# Refining a Minibinder Against a Bacteriophage Protein, One Candidate at a Time

A tyrosine stands out at this site: a broad aromatic surface on a helix otherwise crowded with lysines, arginines and histidines. The target is a bacteriophage protein, and the binder is a 63-residue minibinder.

Target sequence: MRTCCKCKKKKYESEFNFKHKATNLLQKACKVCTRKEVRDHYLKNHEYYLLKARQRNAAIRVENKHFIWGYLSTHPCVDCGESDPVVLEFDHVEGVKRESIAVIIRTNTINVVRKEIQKCVIRCANCHRRRTAKQYKWHKLAFVAQLDRAHRFER

Starting design: SDASPFFSFDEFLRRFARKATEYYDKAGKDGSSPLTDEELDAFNEEIADAVIQEFLDAIDDDN

A model of the two together, with the target as the first chain:
């Protein structure tokens, strides 16, 4: 049994969080009081937290958008040399894709954005579409699917 | 600085941004119309409440 420093009630040790788990050191306030303090702090500061969250999200988006535009403006299509950033896209070619670049730039710092870009090359929309068609053998699959539709019961 | 192990403003902001990404990704895929200011405000409230609930739930799970 341990006395909570906030409510002054005796409580089982399981009703306290660890301050330092390796030494079994417990917090001085019980879990009930700890939850109440976190909730009360959030409610008291609710409008401030929402404002700062919206401001941080907006700032991240502006910074990352400017970086992406600058990156596309200096990295032409690797296949055809198209240089107009309006039609340039990120094509993931290596590593494990974490998220699309469009998703990552909304919520992540520039360092995370830079790391994901390292998995990409830049292709214009036309060359990117052509690569996708070759990868899925789109022209061959379209012919085979058309033939299969006509002779479905052969296989 | 306030060294509460159970709530961090920086961690709140990070989790808020992550949840907002999930919802904004839906809007971006459709491309039909952006969210109104009212929809964004209600949405941001919902995200903030969900994030604070994660902090509260973690307090209960620590033993």

That tyrosine is target Tyr49, with target Tyr42 and Tyr48 close by. In the starting design, binder Phe7, Phe9 and Phe12 all pack against Tyr49. Further along, binder Asp60 forms a salt bridge with target Arg35. Each candidate below changes the working design, the best one so far. Structures and outcomes alike are computed, not measured: a model's interface score stands in for the effect on binding.

## 1. Arg14Tyr + Tyr24Asp

Both substitutions fall on binder helix 1, and the candidate ranks lower than the working design, which stays unchanged. Arg14 has no steady target contact, while Tyr14 packs on target Arg56. Tyr24 only grazes target Arg61, while Asp24 forms a salt bridge with target Arg54. The pose shifts, however, and binder Phe6 loses target Asn17. The new local contacts look reasonable, so they do not explain the result.

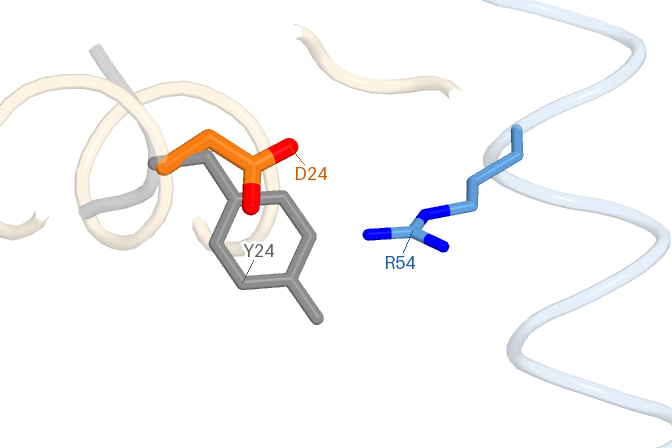
Close-up of Tyr24Asp with target Arg54; the old side chain is gray, the new one orange and the target blue. Throughout, dashed lines are the polar contacts of just the one model drawn; the text follows the consensus of the predictions, so the two can differ.

## 2. Phe6His + Tyr24Arg

This candidate pairs a loop substitution with one on helix 1, and it underperforms the working design in silico, so neither change is kept. Phe6 packs on target Asn17, Gln27 and Thr34; His6 merely brushes Gln27. Arg24 comes close to target Arg61, which carries the same charge. Lost aromatic packing and charge repulsion may both contribute, but the pair cannot separate them.

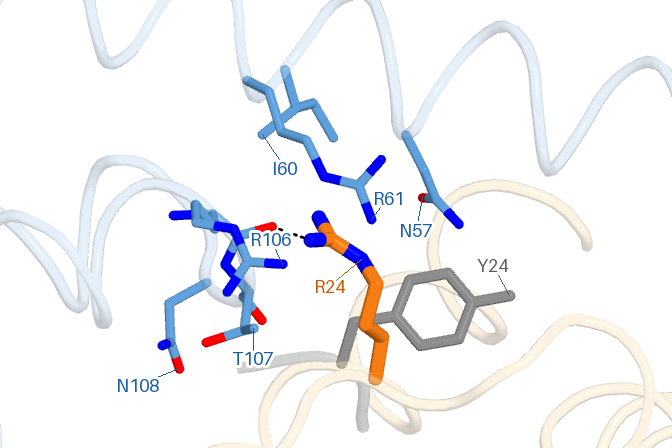
Close-up of Tyr24Arg with target Asn57, Ile60, Arg61, Arg106, Thr107 and Asn108.

## 3. Asp25Val + Gln53Glu

With one substitution on each binder helix, this candidate is computed to be unfavorable and is set aside. Asp25 sits lightly against target Val103, and Val25 packs on target Thr107. Gln53 has no steady partner, whereas Glu53 forms a salt bridge with target Arg35. As the pose shifts, binder Phe6 leaves target Asn17, Gln27 and Thr34 for Lys6 and Ala29. That displacement may outweigh the local gains.

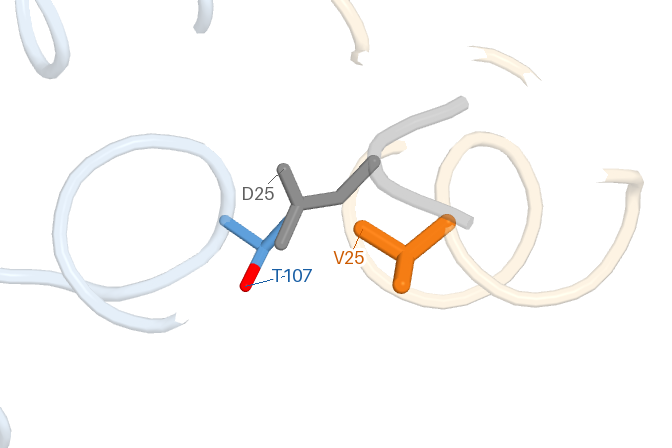
Close-up of Asp25Val with target Thr107.

## 4. Asp49Ser + Asp62Thr

Both substitutions lie on helix 2 and together are predicted to be tolerated: the candidate scores about level with the working design, which does not change. Asp49 hydrogen-bonds to target Tyr42, a contact Ser49 reduces to a light touch. The Asp62 side chain hydrogen-bonds to target Asn17 and to the backbone of Phe18, while Thr62 only skims Ser14 and Lys31. These polar contacts seem to add little to the predicted binding.

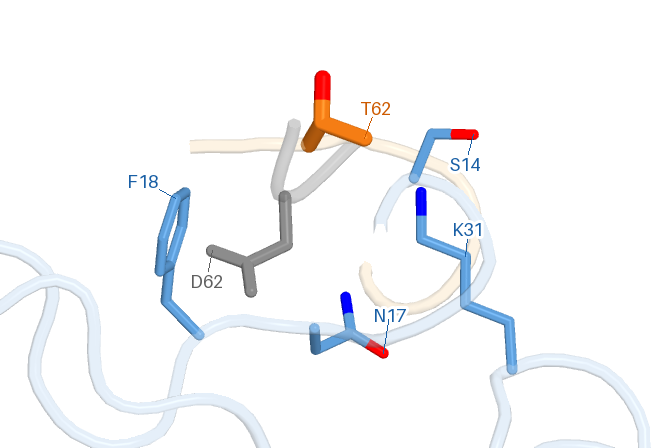
Close-up of Asp62Thr with target Ser14, Asn17, Phe18 and Lys31.

## 5. Pro5Glu + Asp49His

One substitution is in the N-terminal loop and the other on helix 2; the candidate outperforms the working design in silico and replaces it, carrying both forward. Pro5 barely reaches target Gln27, but Glu5 hydrogen-bonds to it and forms a salt bridge with target Lys19. His49 gives up Asp49's hydrogen bond to target Tyr42 and keeps only slight contact. An acid beside a lysine is a plausible source of the gain, though His49's share is unknown.

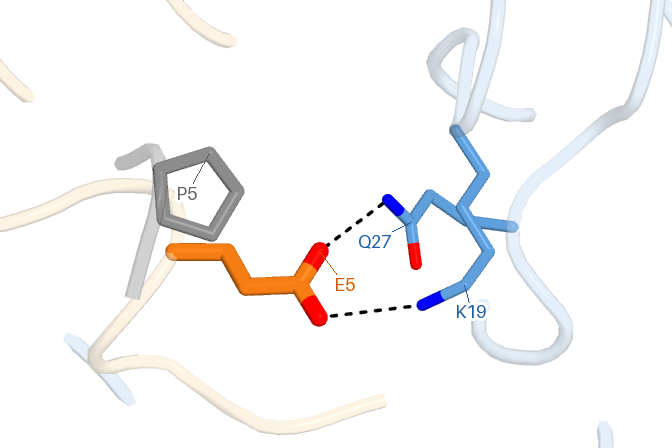
Close-up of Pro5Glu with target Lys19 and Gln27.

## 6. Glu45Trp + His49Phe

Two aromatic residues enter helix 2, and the candidate is predicted to be severely damaging, so the working design stands. Glu45 hydrogen-bonds to target His46 and packs on Leu50, while His49 lightly touches Tyr42. The model cannot place the altered binder with confidence, so there are no reliable new contacts to read. The added bulk may simply not fit here.

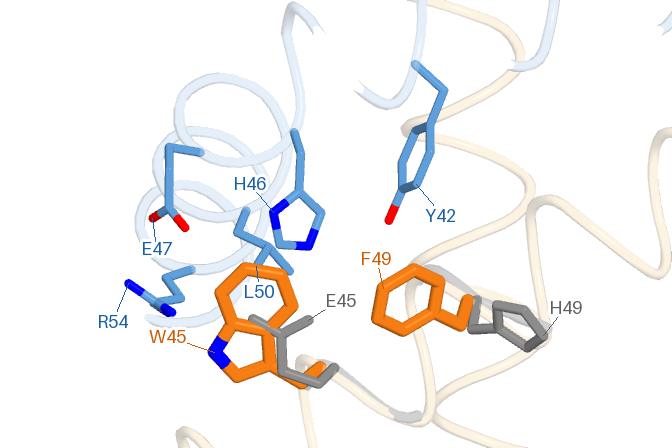
Close-up of Glu45Trp and His49Phe, laid onto the earlier design's pose, with target Tyr42, His46, Glu47, Leu50 and Arg54.

## 7. Phe6Ser + Asn44Glu

A loop substitution joins one on helix 2, and the candidate is inferior by the score; the working design keeps Phe6 and Asn44. Ser6 has no steady contact in place of Phe6's packing on target Asn17, Gln27 and Thr34. Glu44 does gain a salt bridge with target Arg54, which Asn44 only grazes. Binder Glu5 also loses target Lys19 and Gln27. Losing the aromatic bulk at position 6 may cost more than the new charge pair returns.

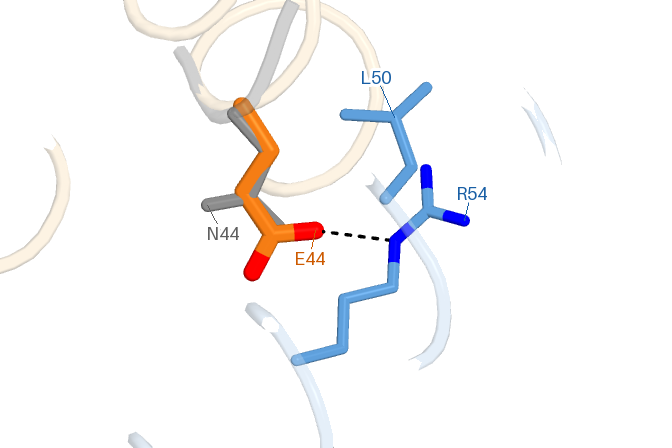
Close-up of Asn44Glu with target Leu50 and Arg54.

## 8. Phe7Arg + Arg14Ile

This candidate changes a loop residue and a helix 1 residue, and it ranks far lower than the working design, which is retained. Phe7 packs on target Val38, His41 and Tyr49; Arg14 has slight contact with Arg56. No trustworthy pose emerges for the new side chains. Replacing an aromatic ring with a positive charge on this basic surface is a plausible problem, though Arg14Ile is not ruled out.

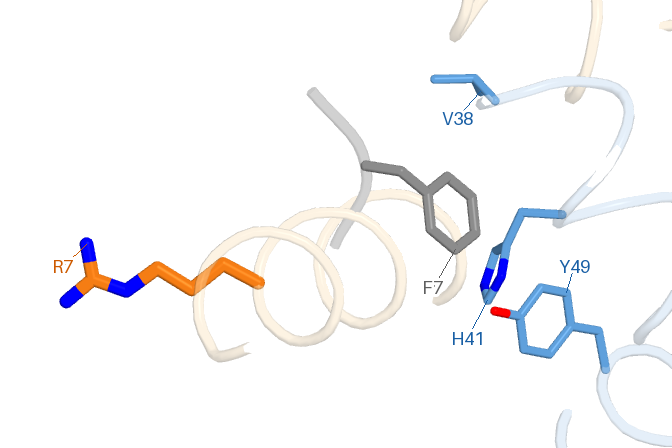
Close-up of Phe7Arg, laid onto the earlier design's pose, with target Val38, His41 and Tyr49.

## 9. Thr21Val + Tyr24Leu

Both helix 1 substitutions are predicted to be tolerated, with no clear change in rank, and neither is adopted. The Thr21 side chain hydrogen-bonds to the backbone of target Thr107; Val21 instead packs on Val103, Arg106 and Thr107. Tyr24 packs on Thr107, but Leu24 finds no steady partner. Val21's extra nonpolar contact may offset what is lost.

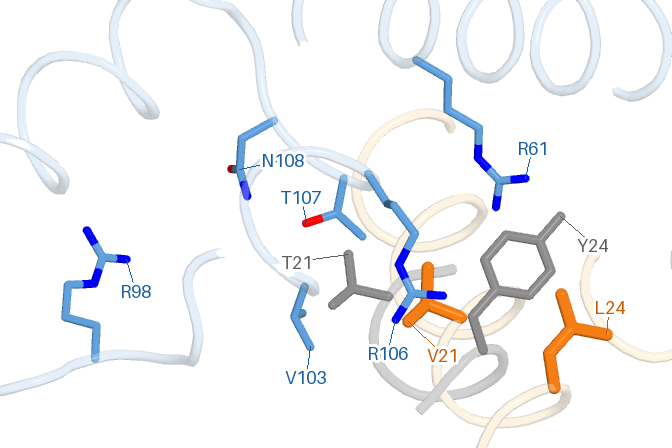
Close-up of Thr21Val and Tyr24Leu with target Arg61, Arg98, Val103, Arg106, Thr107 and Asn108.

## 10. Thr21Trp + Asp60Ser

With one substitution on each helix, this candidate is computed to be strongly unfavorable, and the working design is unchanged. Trp21 swaps Thr21's hydrogen bond for packing on target Asn108. Asp60 forms a salt bridge with target Arg35 and a backbone hydrogen bond to Lys31; Ser60 only touches the two. Losing the negative charge at position 60 is one likely cost, but the bulky Trp21 may add its own.

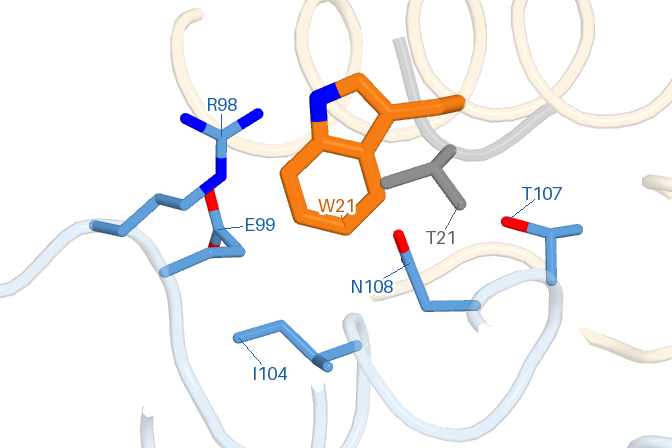
Close-up of Thr21Trp with target Arg98, Glu99, Ile104, Thr107 and Asn108.

## 11. Phe6Tyr + Leu35Val

Both substitutions are in loops, and the candidate is superior by the score, so it becomes the working design with Tyr6 and Val35. Tyr6 keeps target Thr34 but not Phe6's packing on Asn17 and Gln27. At position 35, where leucine has no steady contact, valine's backbone hydrogen-bonds to target Arg106. The pose shifts: binder Leu13 gains Tyr49, while Glu5 loses its salt bridge with Lys19. Tyrosine's mix of aromatic and polar character may suit position 6, though the contacts do not settle it.

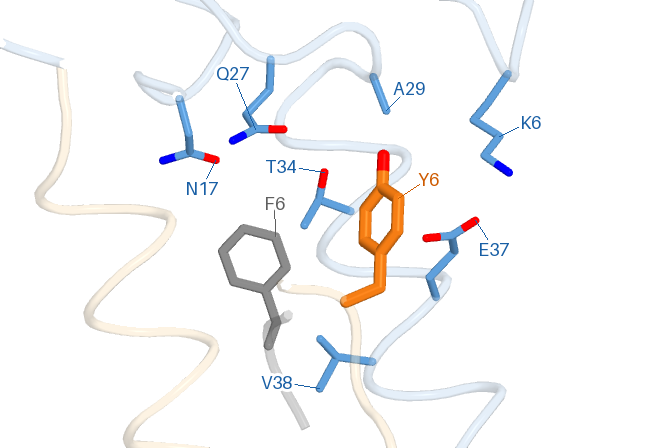
Close-up of Phe6Tyr with target Lys6, Asn17, Gln27, Ala29, Thr34, Glu37 and Val38.

## 12. Phe7Met + Phe9Met

Two phenylalanines give way to methionine, and the candidate ranks far lower, leaving the working design in place. Phe7 packs on target Val38 and His41; Met7 moves to Tyr42. Phe9 packs on Asn45, Tyr48 and Tyr49, and Met9 trades Asn45 for Lys52. Binder Leu13 also loses Tyr49. Contacts remain plentiful, so the missing aromatic character may be what matters against these tyrosines.

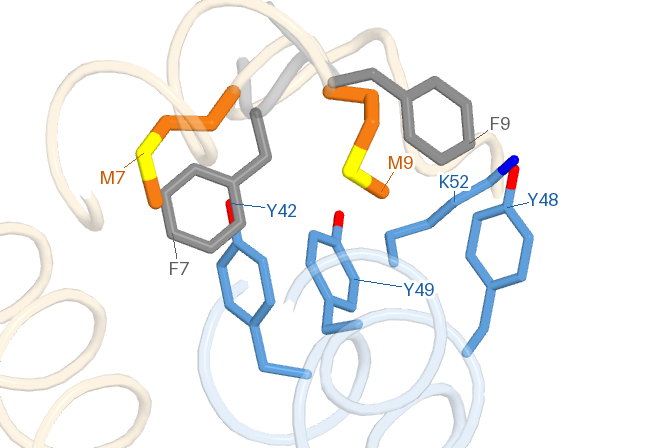
Close-up of Phe9Met and Phe7Met with target Tyr42, Tyr48, Tyr49 and Lys52.

## 13. Tyr6Phe + Tyr24Phe

Each substitution removes only a hydroxyl, and together they underperform in silico; both tyrosines stay. Phe6 holds target Thr34 and recovers Asn17, while Phe24 still packs on Thr107 as Tyr24 does. Elsewhere, binder Leu13 loses Tyr49, though Phe7 gains it. One or both hydroxyls may help the predicted interface, but the listed contacts do not show how.

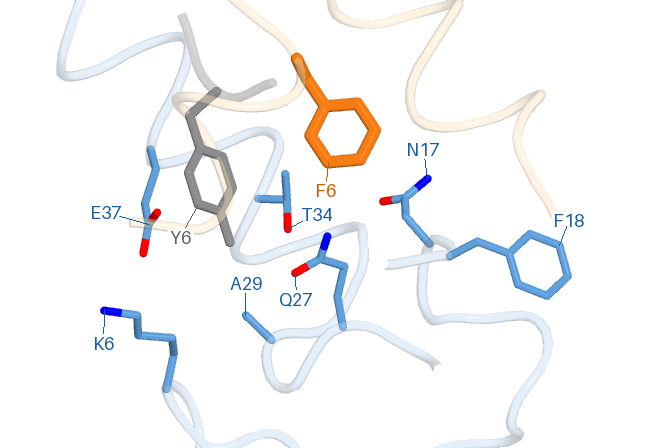
Close-up of Tyr6Phe with target Lys6, Asn17, Phe18, Gln27, Ala29, Thr34 and Glu37.

## 14. Ser1Tyr + Ala3Gln

These N-terminal loop substitutions leave the candidate on a par with the working design, and they are not carried forward. Ser1 has no steady contact, whereas Tyr1 packs on target Tyr48. Ala3 grazes Gln27, and Gln3 grazes His41 instead. The pose shifts, bringing binder Ser4 onto His41 but costing Phe9 its contact with Asn45 and Leu13 its contact with Tyr49. Gains and losses appear to cancel.

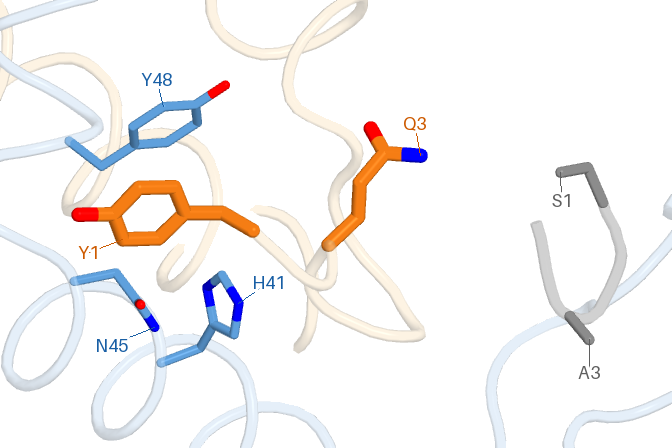
Close-up of Ser1Tyr and Ala3Gln with target His41, Asn45 and Tyr48.

## 15. Glu45Asp + Gln53Glu

Both substitutions are on helix 2, and they are predicted to be advantageous together; the working design now includes Asp45 and Glu53. Glu45 hydrogen-bonds to target His46, and the shorter Asp45 reaches both His46 and Tyr42. Gln53 is idle, while Glu53 forms a salt bridge with target Arg39. Binder Tyr6 also gains a hydrogen bond to Thr34. Added negative charge beside an arginine may help, although Gln53Glu also appears in candidate 3, which ranks lower.

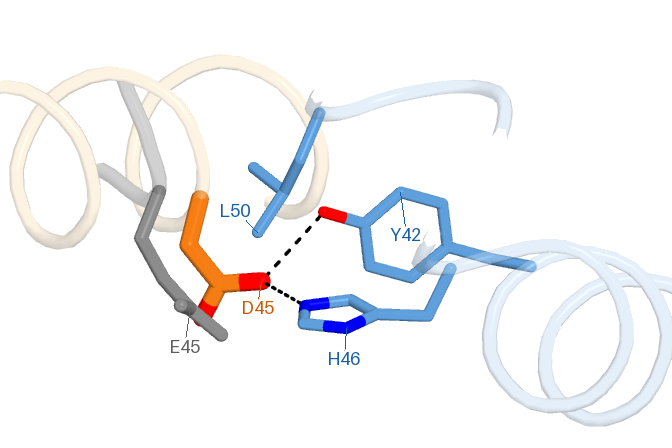
Close-up of Glu45Asp with target Tyr42, His46 and Leu50.

## 16. Asp2Leu + Ala20Asn

A loop residue and a helix 1 residue change, and the candidate is predicted to be highly damaging, so neither is kept. Asp2 sits lightly near target His41 and Lys44; Leu2 packs on Thr34 and Glu37. Ala20 grazes Arg56, while Asn20 packs on it and hydrogen-bonds to it. Local contacts increase, yet binder Phe12 loses Tyr42 and Leu13 loses Tyr49. That lost packing on the tyrosines may explain the drop.

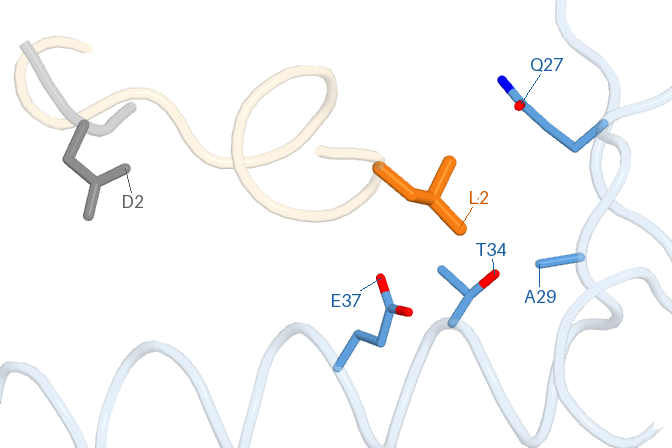
Close-up of Asp2Leu with target Gln27, Ala29, Thr34 and Glu37.

## 17. Ala20Leu + Asp62Leu

With a leucine added to each helix, this candidate falls far below the working design, which remains as it is. Leu20 packs on target Ala53, where Ala20 only grazes Arg56. Leu62 has no steady contact, and Asp62's backbone hydrogen bond to Lys21 is gone. The pose shifts, and binder Phe9 loses Tyr48 while Phe12 loses Tyr42. The larger side chain at position 20 may push the helix out of place.

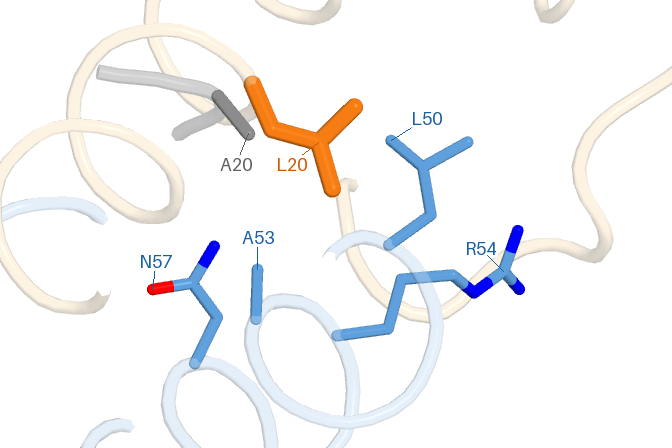
Close-up of Ala20Leu with target Leu50, Ala53, Arg54 and Asn57.

## 18. Phe9Leu + Asp60Phe

One substitution on each helix gives a candidate computed to be strongly unfavorable, and the working design keeps Phe9 and Asp60. Phe9 packs on target His41, Asn45, Tyr48 and Tyr49; Leu9 keeps the two tyrosines and adds Lys52. Asp60 forms a salt bridge with Arg35 and hydrogen-bonds to Asn17, but Phe60 barely meets Asn17. Loss of aromaticity at one position and of charge at the other are both plausible causes.

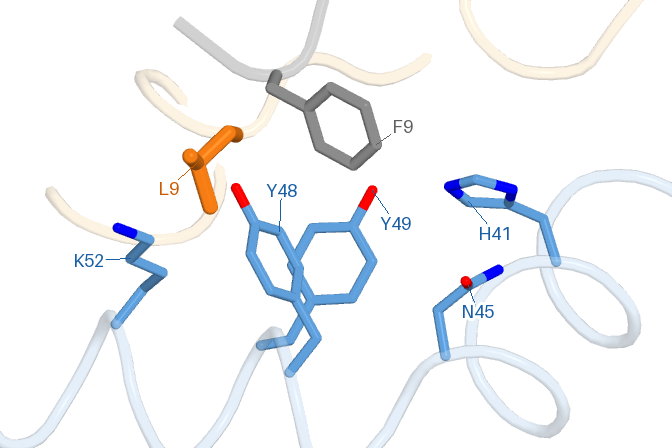
Close-up of Phe9Leu with target His41, Asn45, Tyr48, Tyr49 and Lys52.

## 19. Asp2Ala + Tyr24Ala

Two side chains are cut back to alanine, and the candidate ranks far lower, so the working design holds. Ala2 skims target Glu37 rather than His41 and Lys44. Ala24 only brushes Thr107, on which Tyr24 packs. Binder Phe12 loses Tyr42 and Leu13 loses Tyr49. Lost bulk at position 24 may contribute, but the loss of Asp2's charge is an equally open explanation.

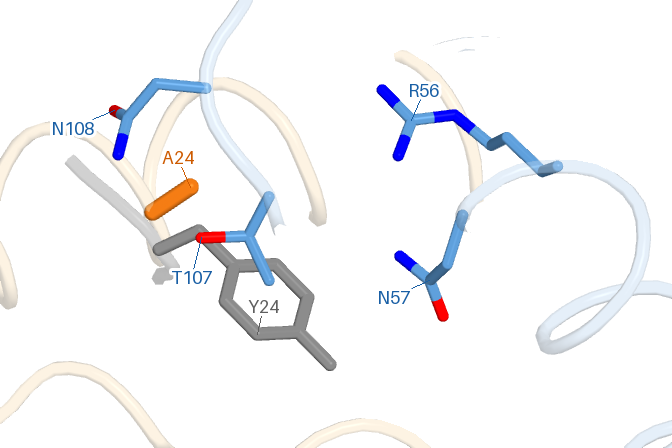
Close-up of Tyr24Ala with target Arg56, Asn57, Thr107 and Asn108.

## The final design

The best design overall is candidate 15, which carries Pro5Glu, Phe6Tyr, Leu35Val, Glu45Asp, His49 in place of Asp49, and Gln53Glu. It is predicted to be far superior to the starting design.

Final design: SDASEYFSFDEFLRRFARKATEYYDKAGKDGSSPVTDEELDAFNDEIAHAVIEEFLDAIDDDN

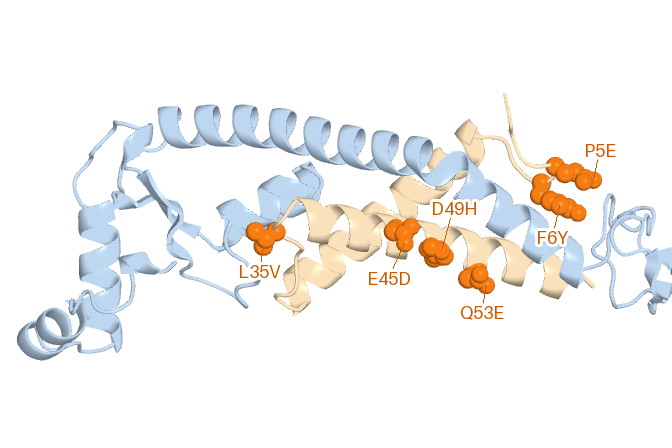
The whole final complex, with the target pale blue, the binder pale orange and the side chains that differ from the start shown as orange spheres.

## What this target wants from a binder

The predictions favor aromatic side chains facing the target's tyrosine-rich helix. Binder Phe7 and Phe9 pack there, and every candidate that replaces either one ranks far lower, although always alongside a second substitution. Phe12, Leu13 and Phe16 also line this surface but are never tested directly. Position 6 favors an aromatic residue, with tyrosine the best seen; histidine, serine and a return to phenylalanine all appear in lower-ranking candidates.

Around that core, the basic target favors well-placed acids. Asp60 faces Arg35, and both candidates that remove it fall sharply. Asp45 and Glu53 arrive together in a better design, so their credit is shared. Glu5 also enters with a gain, but its salt bridge with Lys19 is later lost without harm to the ranking. Asp2 may matter too, since both candidates lacking it do badly.

Some positions are more forgiving. Position 21 accepts valine, position 49 serine or histidine, and position 62 threonine, at least in the pairings tried. Position 24 is less clear: leucine is tolerated, while aspartate, arginine, phenylalanine and alanine all occur in weaker-ranking candidates.

What the predictions advise against is swapping the core phenylalanines for flexible or charged side chains, removing the acid at position 60, and forcing bulk into positions 20, 21 or 45. A new contact is not enough by itself: several candidates gain one locally and still rank lower when the rest of the interface moves.